Engineer: Which surface of the target, a RidA family protein from Microbacteriaceae, does this minibinder cover?

Target: MTTRATLVPQPKGPYATTRRVGDVLYLSGQGSIDVATGDAVLDDIGAQTRRTLENVEALLASEGFALEDLAQIVCFLTDMDEWPAMNEAYAAYLSDRAHPVRTAVEVSRLPFGISVEMSCIAHRPAARG

Starting binder: GEAEILVFFDKDGNLVYKAGGDYLNEDDEDLLEIIKIALKAAKASKKDSIVFPVQEEDGNLLEVEYKKDKNGDVAIRIKLLKKKKSQ

This is the structural model for those sequences.
């Protein structure tokens, strides 16, 4: 993909990918899905985390939001031992652009065999924009 | 309508057929790149059919669909869903 276009994630089931209520945007749980192929990226946790955040950013952009608008992220991991590597990729991706509150929990399984999923809420103040 | 194209490739990646409206011209680098991405994805995907939106930087929103048959031939449809806003 060139810098001139962004592929937008689609739902994998009977739900909306985003729901906007006033200044608040709710995102469906995002994983490491390649948008164009529809297949899960099942590489290491760092690669999955980067792809997951790319998908989150694309959904935000499709609604006129940006990473800086992220208010809350809940991270679901299938293996908490991978938390340090996930956290490294997460920190590198968000850098100084976003500082949402965050919770991380271990779960038994996630859809499509992925190792990480993120549930996000964003809030866009009227002054930005 | 005229804001839609259909492109067919055979299993070897050769362009077989192209039809579409005036929105889509052969010099549009973004459109050609989107077609290339869709064709590559169709060949790599485990799925026979995928639909996804593409948000262009100029504000246009496109719908891209590809379908792959048992022979490996690929049909790609690109439809303009929303034009960029005047401003």
């Amino acid at each position: 993909m060139t810098t001139r276009a962004t592929l937008v994630p689609q739902p994998k089931g009977p739900y909306a990918t985003t729901r906007r209520v006033g200044d608040v945007l709710y995102l469906s749980g995002q994983g490491s899905i390649d948008v164009a192929t529809g297949d899960a990226v099942l590489d290491d946790i760092g690669a999955q985390t980067r792809r997951t955040l790319e998908n989150v950013e694309a959904l935000l952009a499709s609604e006129g939001f940006a990473l800086e608008d992220l208010a809350q992220i809940v991270c679901f991991l299938t293996d908490m031992d991978e938390w340090p590597a996930m956290n490294e990729a997460y920190a590198a991706y968000l850098s100084d652009r976003a500082h949402p509150v965050r919770t991380a929990v271990e779960v038994s399984r996630l859809p499509f065999g992925i190792s990480v999923e993120m549930s996000c809420i964003a809030h866009r103040p009227a002054a930005r924009g | 309508g005229e804001a839609e194209i259909l492109v067919f490739f055979d299993k070897d990646g050769n362009l077989v057929y192209k039809a579409g409206g005036d929105y889509l011209n052969e010099d549009d680098e973004d459109l050609l790149e989107i077609i290339k991405i869709a064709l590559k994805a169709a060949k790599a995907s485990k799925k026979d059919s995928i639909v996804f939106p593409v948000q262009e930087e100029d504000g246009n929103l496109l719908e891209v669909e590809y379908k792959k048959d048992k022979n490996g031939d690929v049909a790609i449809r690109i439809k303009l869903l929303k034009k960029k806003k005047s401003q």

Analyst: It covers the target's N-terminal stretch, where its third strand pairs with T6 and V8, and the loop from V35 to D39. All structures and binding outcomes here are predicted, not measured.

Engineer: Changes are always in the binder, and the residues they touch are the target's. Each mutant is compared with the parent sequence, the best so far. I50 rests against T37, and V51 grazes Q10. Do I50V and V51K make the association less stable?

Analyst: No, it is predicted to become more stable, and this becomes the parent sequence. The contacts are essentially unchanged and leave the gain unexplained.

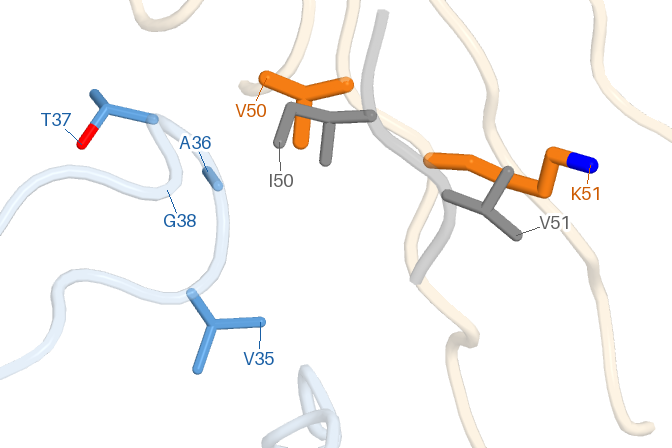
I50V and V51K near target V35 to G38, with old side chains gray, new ones orange and target residues blue. In every panel, a dashed line is a polar contact in that particular model; the text follows the consensus of the predictions, so the two can differ.

Engineer: D30 hydrogen-bonds to T3, and Q55 pairs backbones with T6. After D30W and Q55T, how well does it bind?

Analyst: Less well, by prediction, with no reliable placement. Losing the T3 bond might matter, but either change could be responsible.

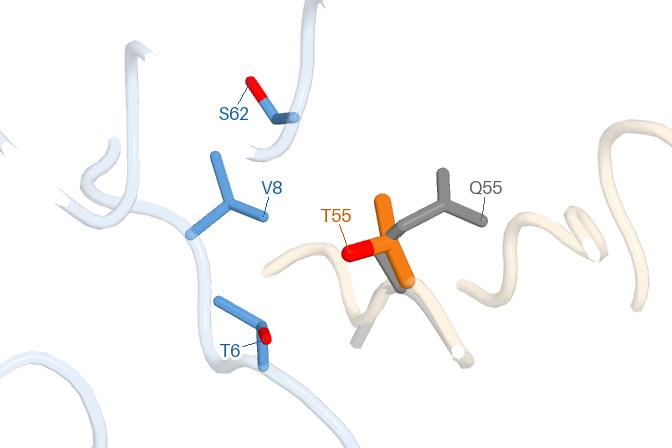
Q55T near target T6, V8 and S62.

Engineer: I34 touches A5, A41 meets A36 and T37, K51 grazes Q10, and P53 contacts V8 and Q10. How do I34V, A41G, K51P and P53N alter the interaction?

Analyst: They leave the modelled interaction about the same, so the parent sequence stays. N53 and the binder's F52 backbone gain hydrogen bonds to Q10, perhaps offsetting reduced packing at binder positions 34, 41 and 54.

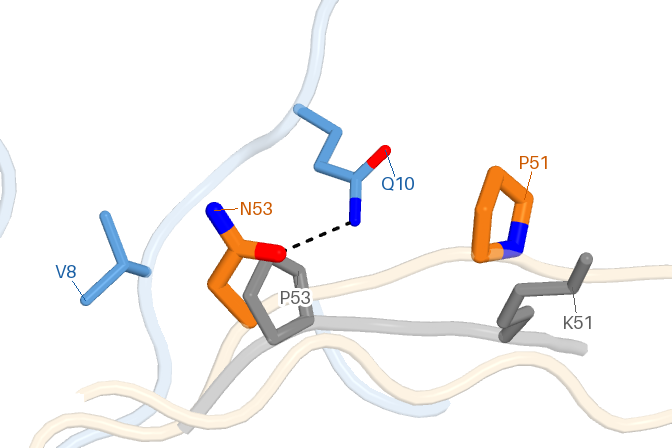
P53N and K51P near target V8 and Q10.

Engineer: S45 hydrogen-bonds to the T37 backbone, while K85 has no lasting contact. Which way do S45G and K85M push binding?

Analyst: Predicted binding stays put, and neither is kept. The T37 bond goes, as does the one from binder K47 to G38, so both seem dispensable here.

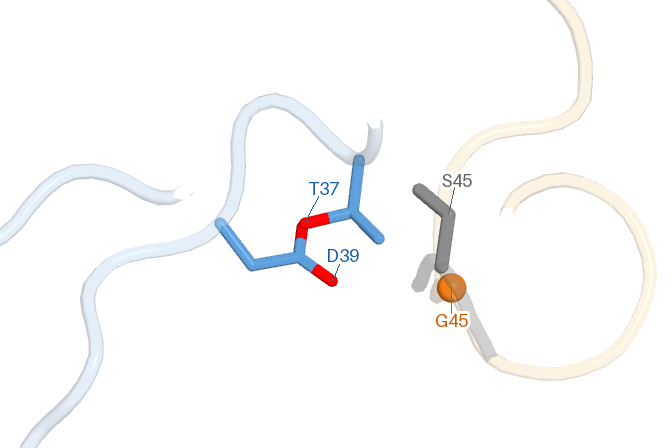
S45G near target T37 and D39.

Engineer: V54 lies against A5 and L7, and E57 hydrogen-bonds to the R4 backbone. Do V54M and E57S destabilize the association?

Analyst: Yes, greatly, and the prediction settles on no clear arrangement. Methionine may crowd the paired strands, though E57S could also contribute.

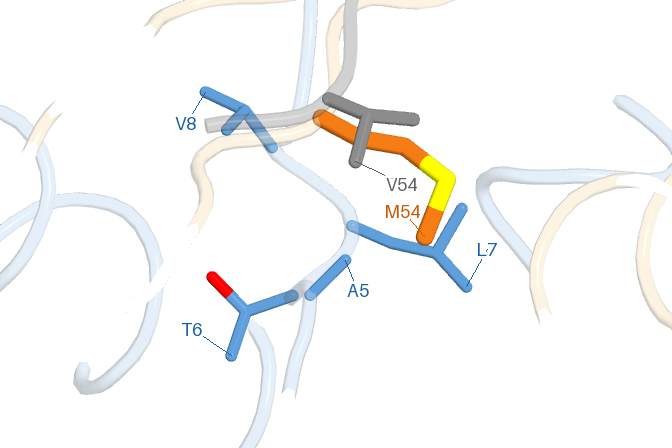
V54M near target A5 to V8.

Engineer: A41 sits against A36 and T37, and V54 against A5 and L7. How well does it bind after A41G and V54A?

Analyst: Probably far less well, with its predicted position uncertain. A41G was tolerated in an earlier combination, so trimming both contacts together may remove too much packing.

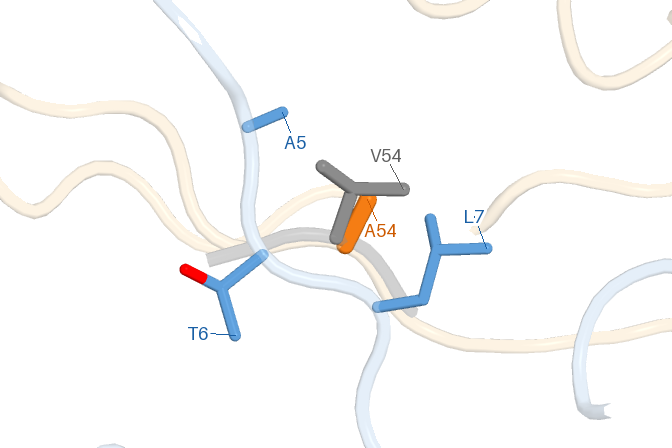
V54A near target A5, T6 and L7.

Engineer: K47 forms a salt bridge with D39, and Y66 hydrogen-bonds to the A36 backbone. What do K47Y and Y66V do to the interaction?

Analyst: It is predicted to be greatly diminished, with no dependable docking. Tyrosine lacks the charge and valine the hydrogen-bonding group, so two links to the target loop probably go together.

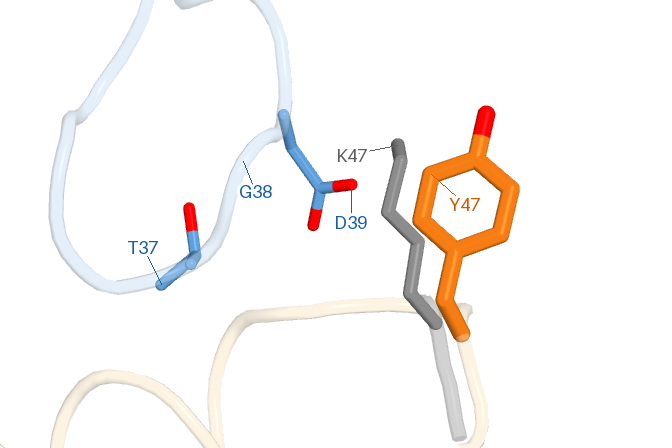
K47Y, overlaid on the parent's pose, near target T37, G38 and D39.

Engineer: P53 contacts V8 and Q10, and E57 bonds to the R4 backbone. In which direction do P53N and E57P push binding?

Analyst: Upward in the prediction, and both join the parent sequence. N53 keeps the V8 backbone pairing, and both it and binder E63 hydrogen-bond to Q10. P57 gives up the R4 bonds but packs against T3 and R4. An amide suits Q10, yet P53N also appeared in a neutral mutant, so it cannot take sole credit.

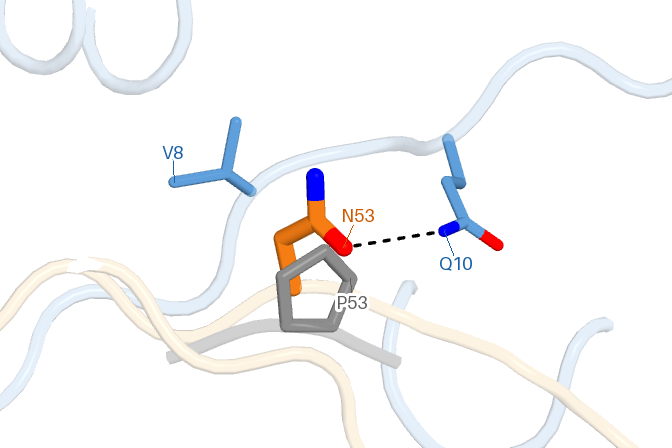
P53N near target V8 and Q10.

Engineer: F52 nestles against L7, V35 and A36, and Y66 bonds to A36. Do F52A and Y66F make the association less stable?

Analyst: Yes, far less in the model, which cannot place the binder reliably. One change removes a ring bridging two target segments and the other a bonding hydroxyl. Either loss could matter.

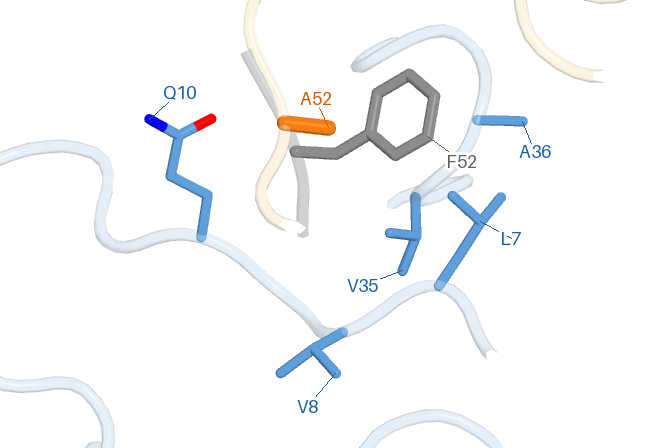
F52A near target L7, V35 and A36.

Engineer: D30 now has no stable contact, I37 skims L7 and A36, A41 meets A36 and T37, and Q55 touches T6 and S62. How is binding after D30R, I37K, A41R and Q55M?

Analyst: Predicted to be much poorer, with no settled binding mode. Long charged side chains at binder positions 37 and 41 plausibly suit this largely nonpolar patch badly.

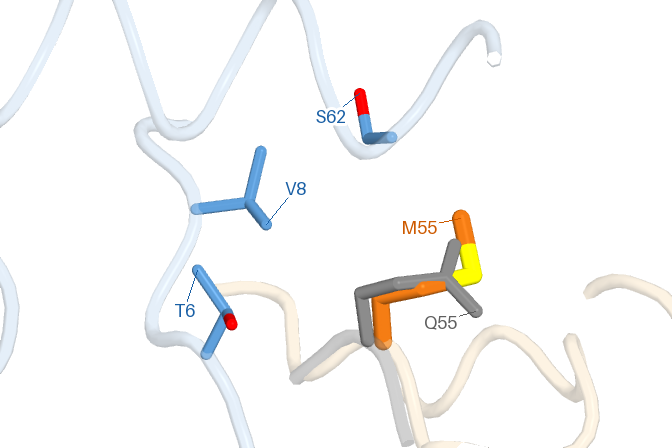
Q55M, overlaid on the parent's pose, near target T6, V8 and S62.

Engineer: D30 is free, K47 pairs with D39, F52 covers L7, V35 and A36, and Y66 bonds to A36. How do D30M, K47R, F52L and Y66I alter the interaction?

Analyst: The computed interaction is sharply diminished and its geometry unclear. Arginine keeps the charge, so the two lost aromatic side chains are likelier causes.

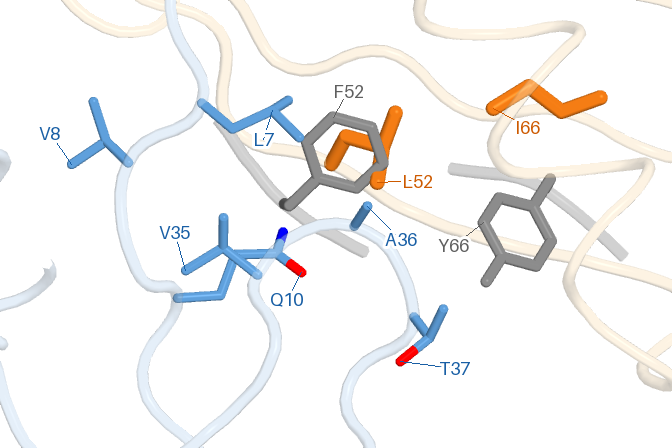
F52L and Y66I near target L7 and V35 to T37.

Engineer: E29 has no lasting contact, and Y66 bonds to the A36 backbone. Where do E29K and Y66H push binding?

Analyst: Nowhere much, by prediction, so the parent sequence stands. K29 stays free and H66 retains the bond, suggesting that a ring NH can replace the hydroxyl.

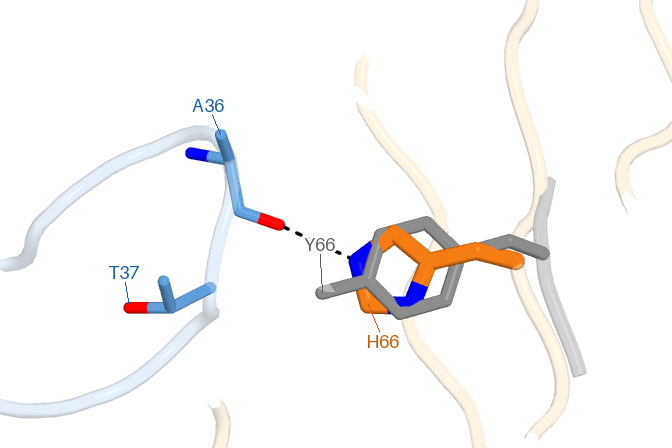
Y66H near target A36 and T37.

Engineer: A41 meets A36 and T37, K46 holds D39, K51 grazes Q10, and V54 now only brushes A5 to L7. Do A41G, K46I, K51I and V54L destabilize the association?

Analyst: Yes, severely in the prediction, leaving no trustworthy placement. Leucine may crowd the strand while the loop contacts loosen, but the causes cannot be separated.

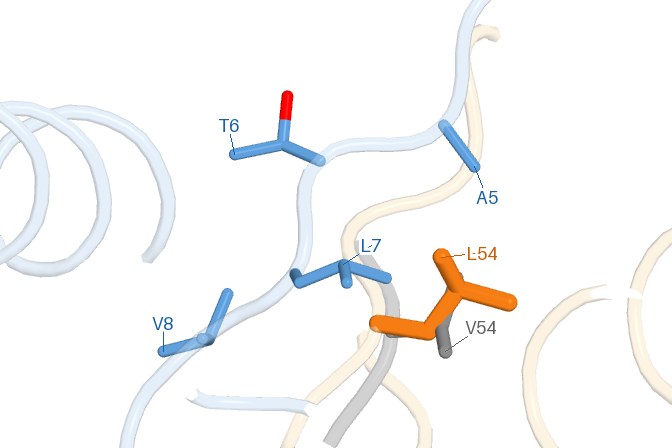
V54L, overlaid on the parent's pose, near target A5 to V8.

Engineer: Q55 pairs backbones with T6 and rests on S62. After Q55L, how well does it bind?

Analyst: Better, the prediction says, and it enters the parent sequence. L55 keeps the pairing and packs against A61 instead. This lone change earns the credit, probably because leucine suits that alanine's methyl group.

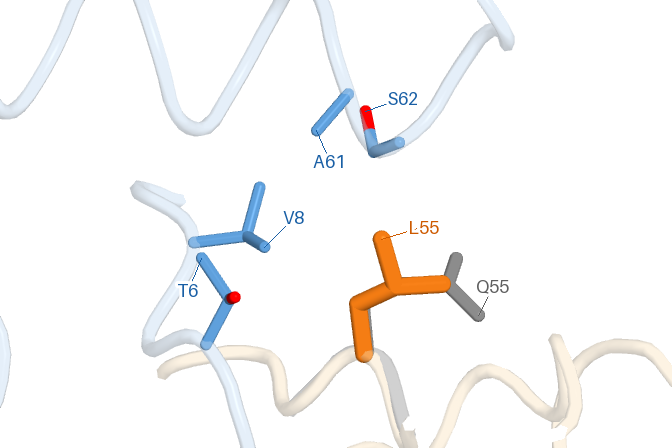
Q55L near target T6, V8, A61 and S62.

Engineer: E29 and K82 lack steady contacts, V54 brushes A5 to L7, and Y66 bonds to A36. How do E29P, V54A, Y66W and K82R alter the interaction?

Analyst: The modelled interaction is enhanced, and all four join the parent sequence. W66 keeps the A36 bond and adds packing against T37, while R82 hydrogen-bonds to the S62 backbone. These may explain the gain. V54A, earlier part of a large loss, is tolerated here, perhaps because valine was by now contributing little.

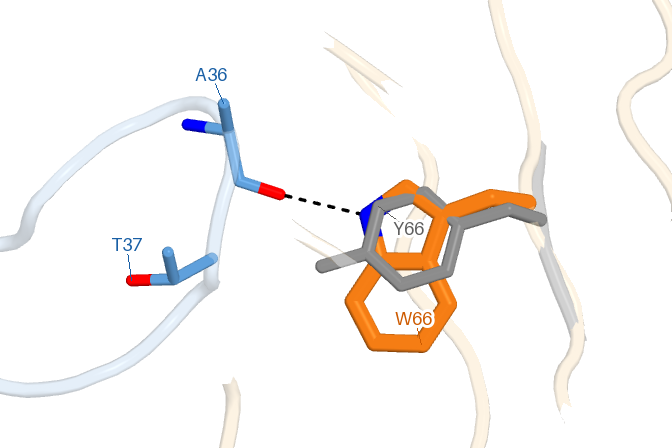
Y66W near target A36 and T37.

Engineer: A44 grazes D39, F52 covers L7, V35 and A36, E56 skims A5, and E63 bonds to Q10. Which way do A44P, F52A, E56Q and E63S push binding?

Analyst: Steeply downward in the prediction, with no convincing complex. Losing the phenylalanine is again a suspect, though proline may also distort the binder's helix.

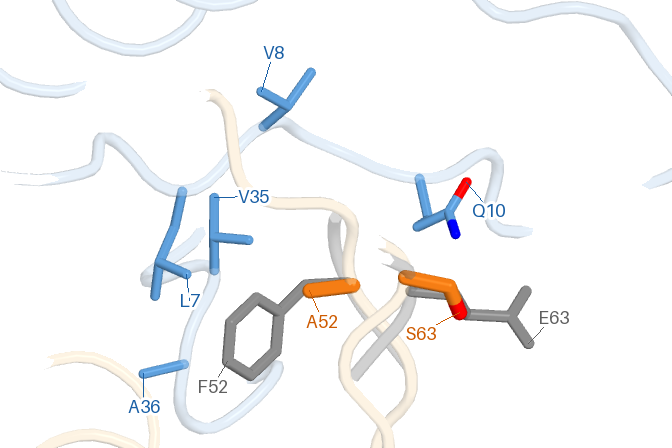
F52A and E63S near target L7, Q10, V35 and A36.

Engineer: V50 lightly touches V35 to G38, and N53 bonds to V8 and Q10. Do V50S and N53Y make the association less stable?

Analyst: Yes, much less stable, as computed. Y53 keeps both bonds and S50 makes only slight contact, but binder K47 loses its salt bridge with D39. That may contribute, though the contacts hardly explain so large a drop.

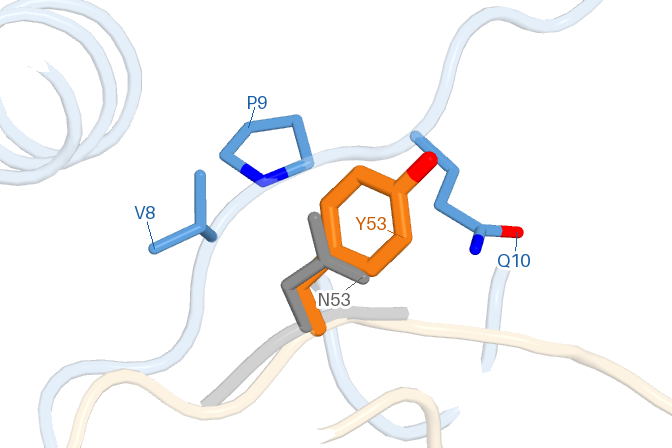
N53Y near target V8, P9 and Q10.

Engineer: A41 fits against A36 and T37, and K46 bonds through its backbone to D39. How well does it bind after A41I and K46M?

Analyst: Far less well, by prediction. I41 still packs there, but M46 leaves D39, and binder S45 and W66 lose their bonds to T37 and A36. The bulkier isoleucine may wedge the target loop away.

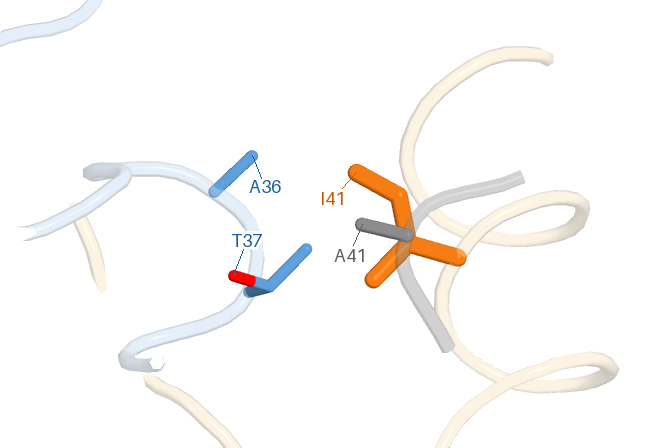
A41I near target A36 and T37.

Engineer: Which design is best overall?

Analyst: The parent sequence carrying E29P, I50V, V51K, P53N, V54A, Q55L, E57P, Y66W and K82R. It is predicted to bind far better than the start, with a confidently modelled interface.

Final binder: GEAEILVFFDKDGNLVYKAGGDYLNEDDPDLLEIIKIALKAAKASKKDSVKFNALEPDGNLLEVEWKKDKNGDVAIRIKLLRKKKSQ

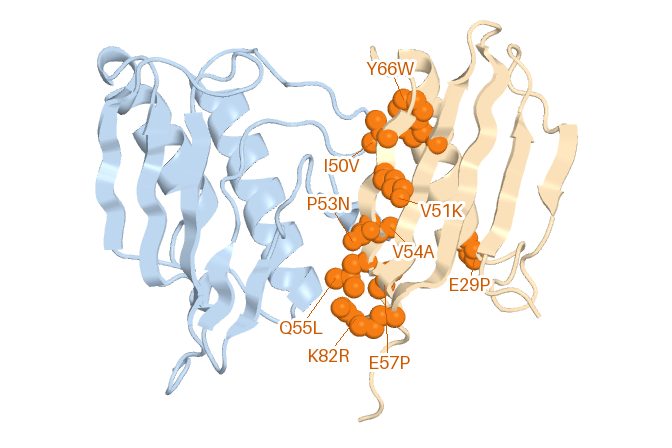
The final complex, with the target pale blue, the binder pale orange and changed side chains as orange spheres.

Engineer: What does this target want from a binder?

Analyst: The predictions favor a strand pairing with target V8 and T6, with leucine at binder position 55 reaching A61 and polar side chains at 53 and 63 meeting Q10. For the target loop, they favor phenylalanine at 52, an aromatic hydrogen-bond donor at 66, small alanine at 41, and lysines at 46 and 47 beside D39. They disfavor bulk at 41 or 54, charge at 37, a smaller residue at 52 and loss of the donor at 66, although those warnings all rest on mutants with several changes.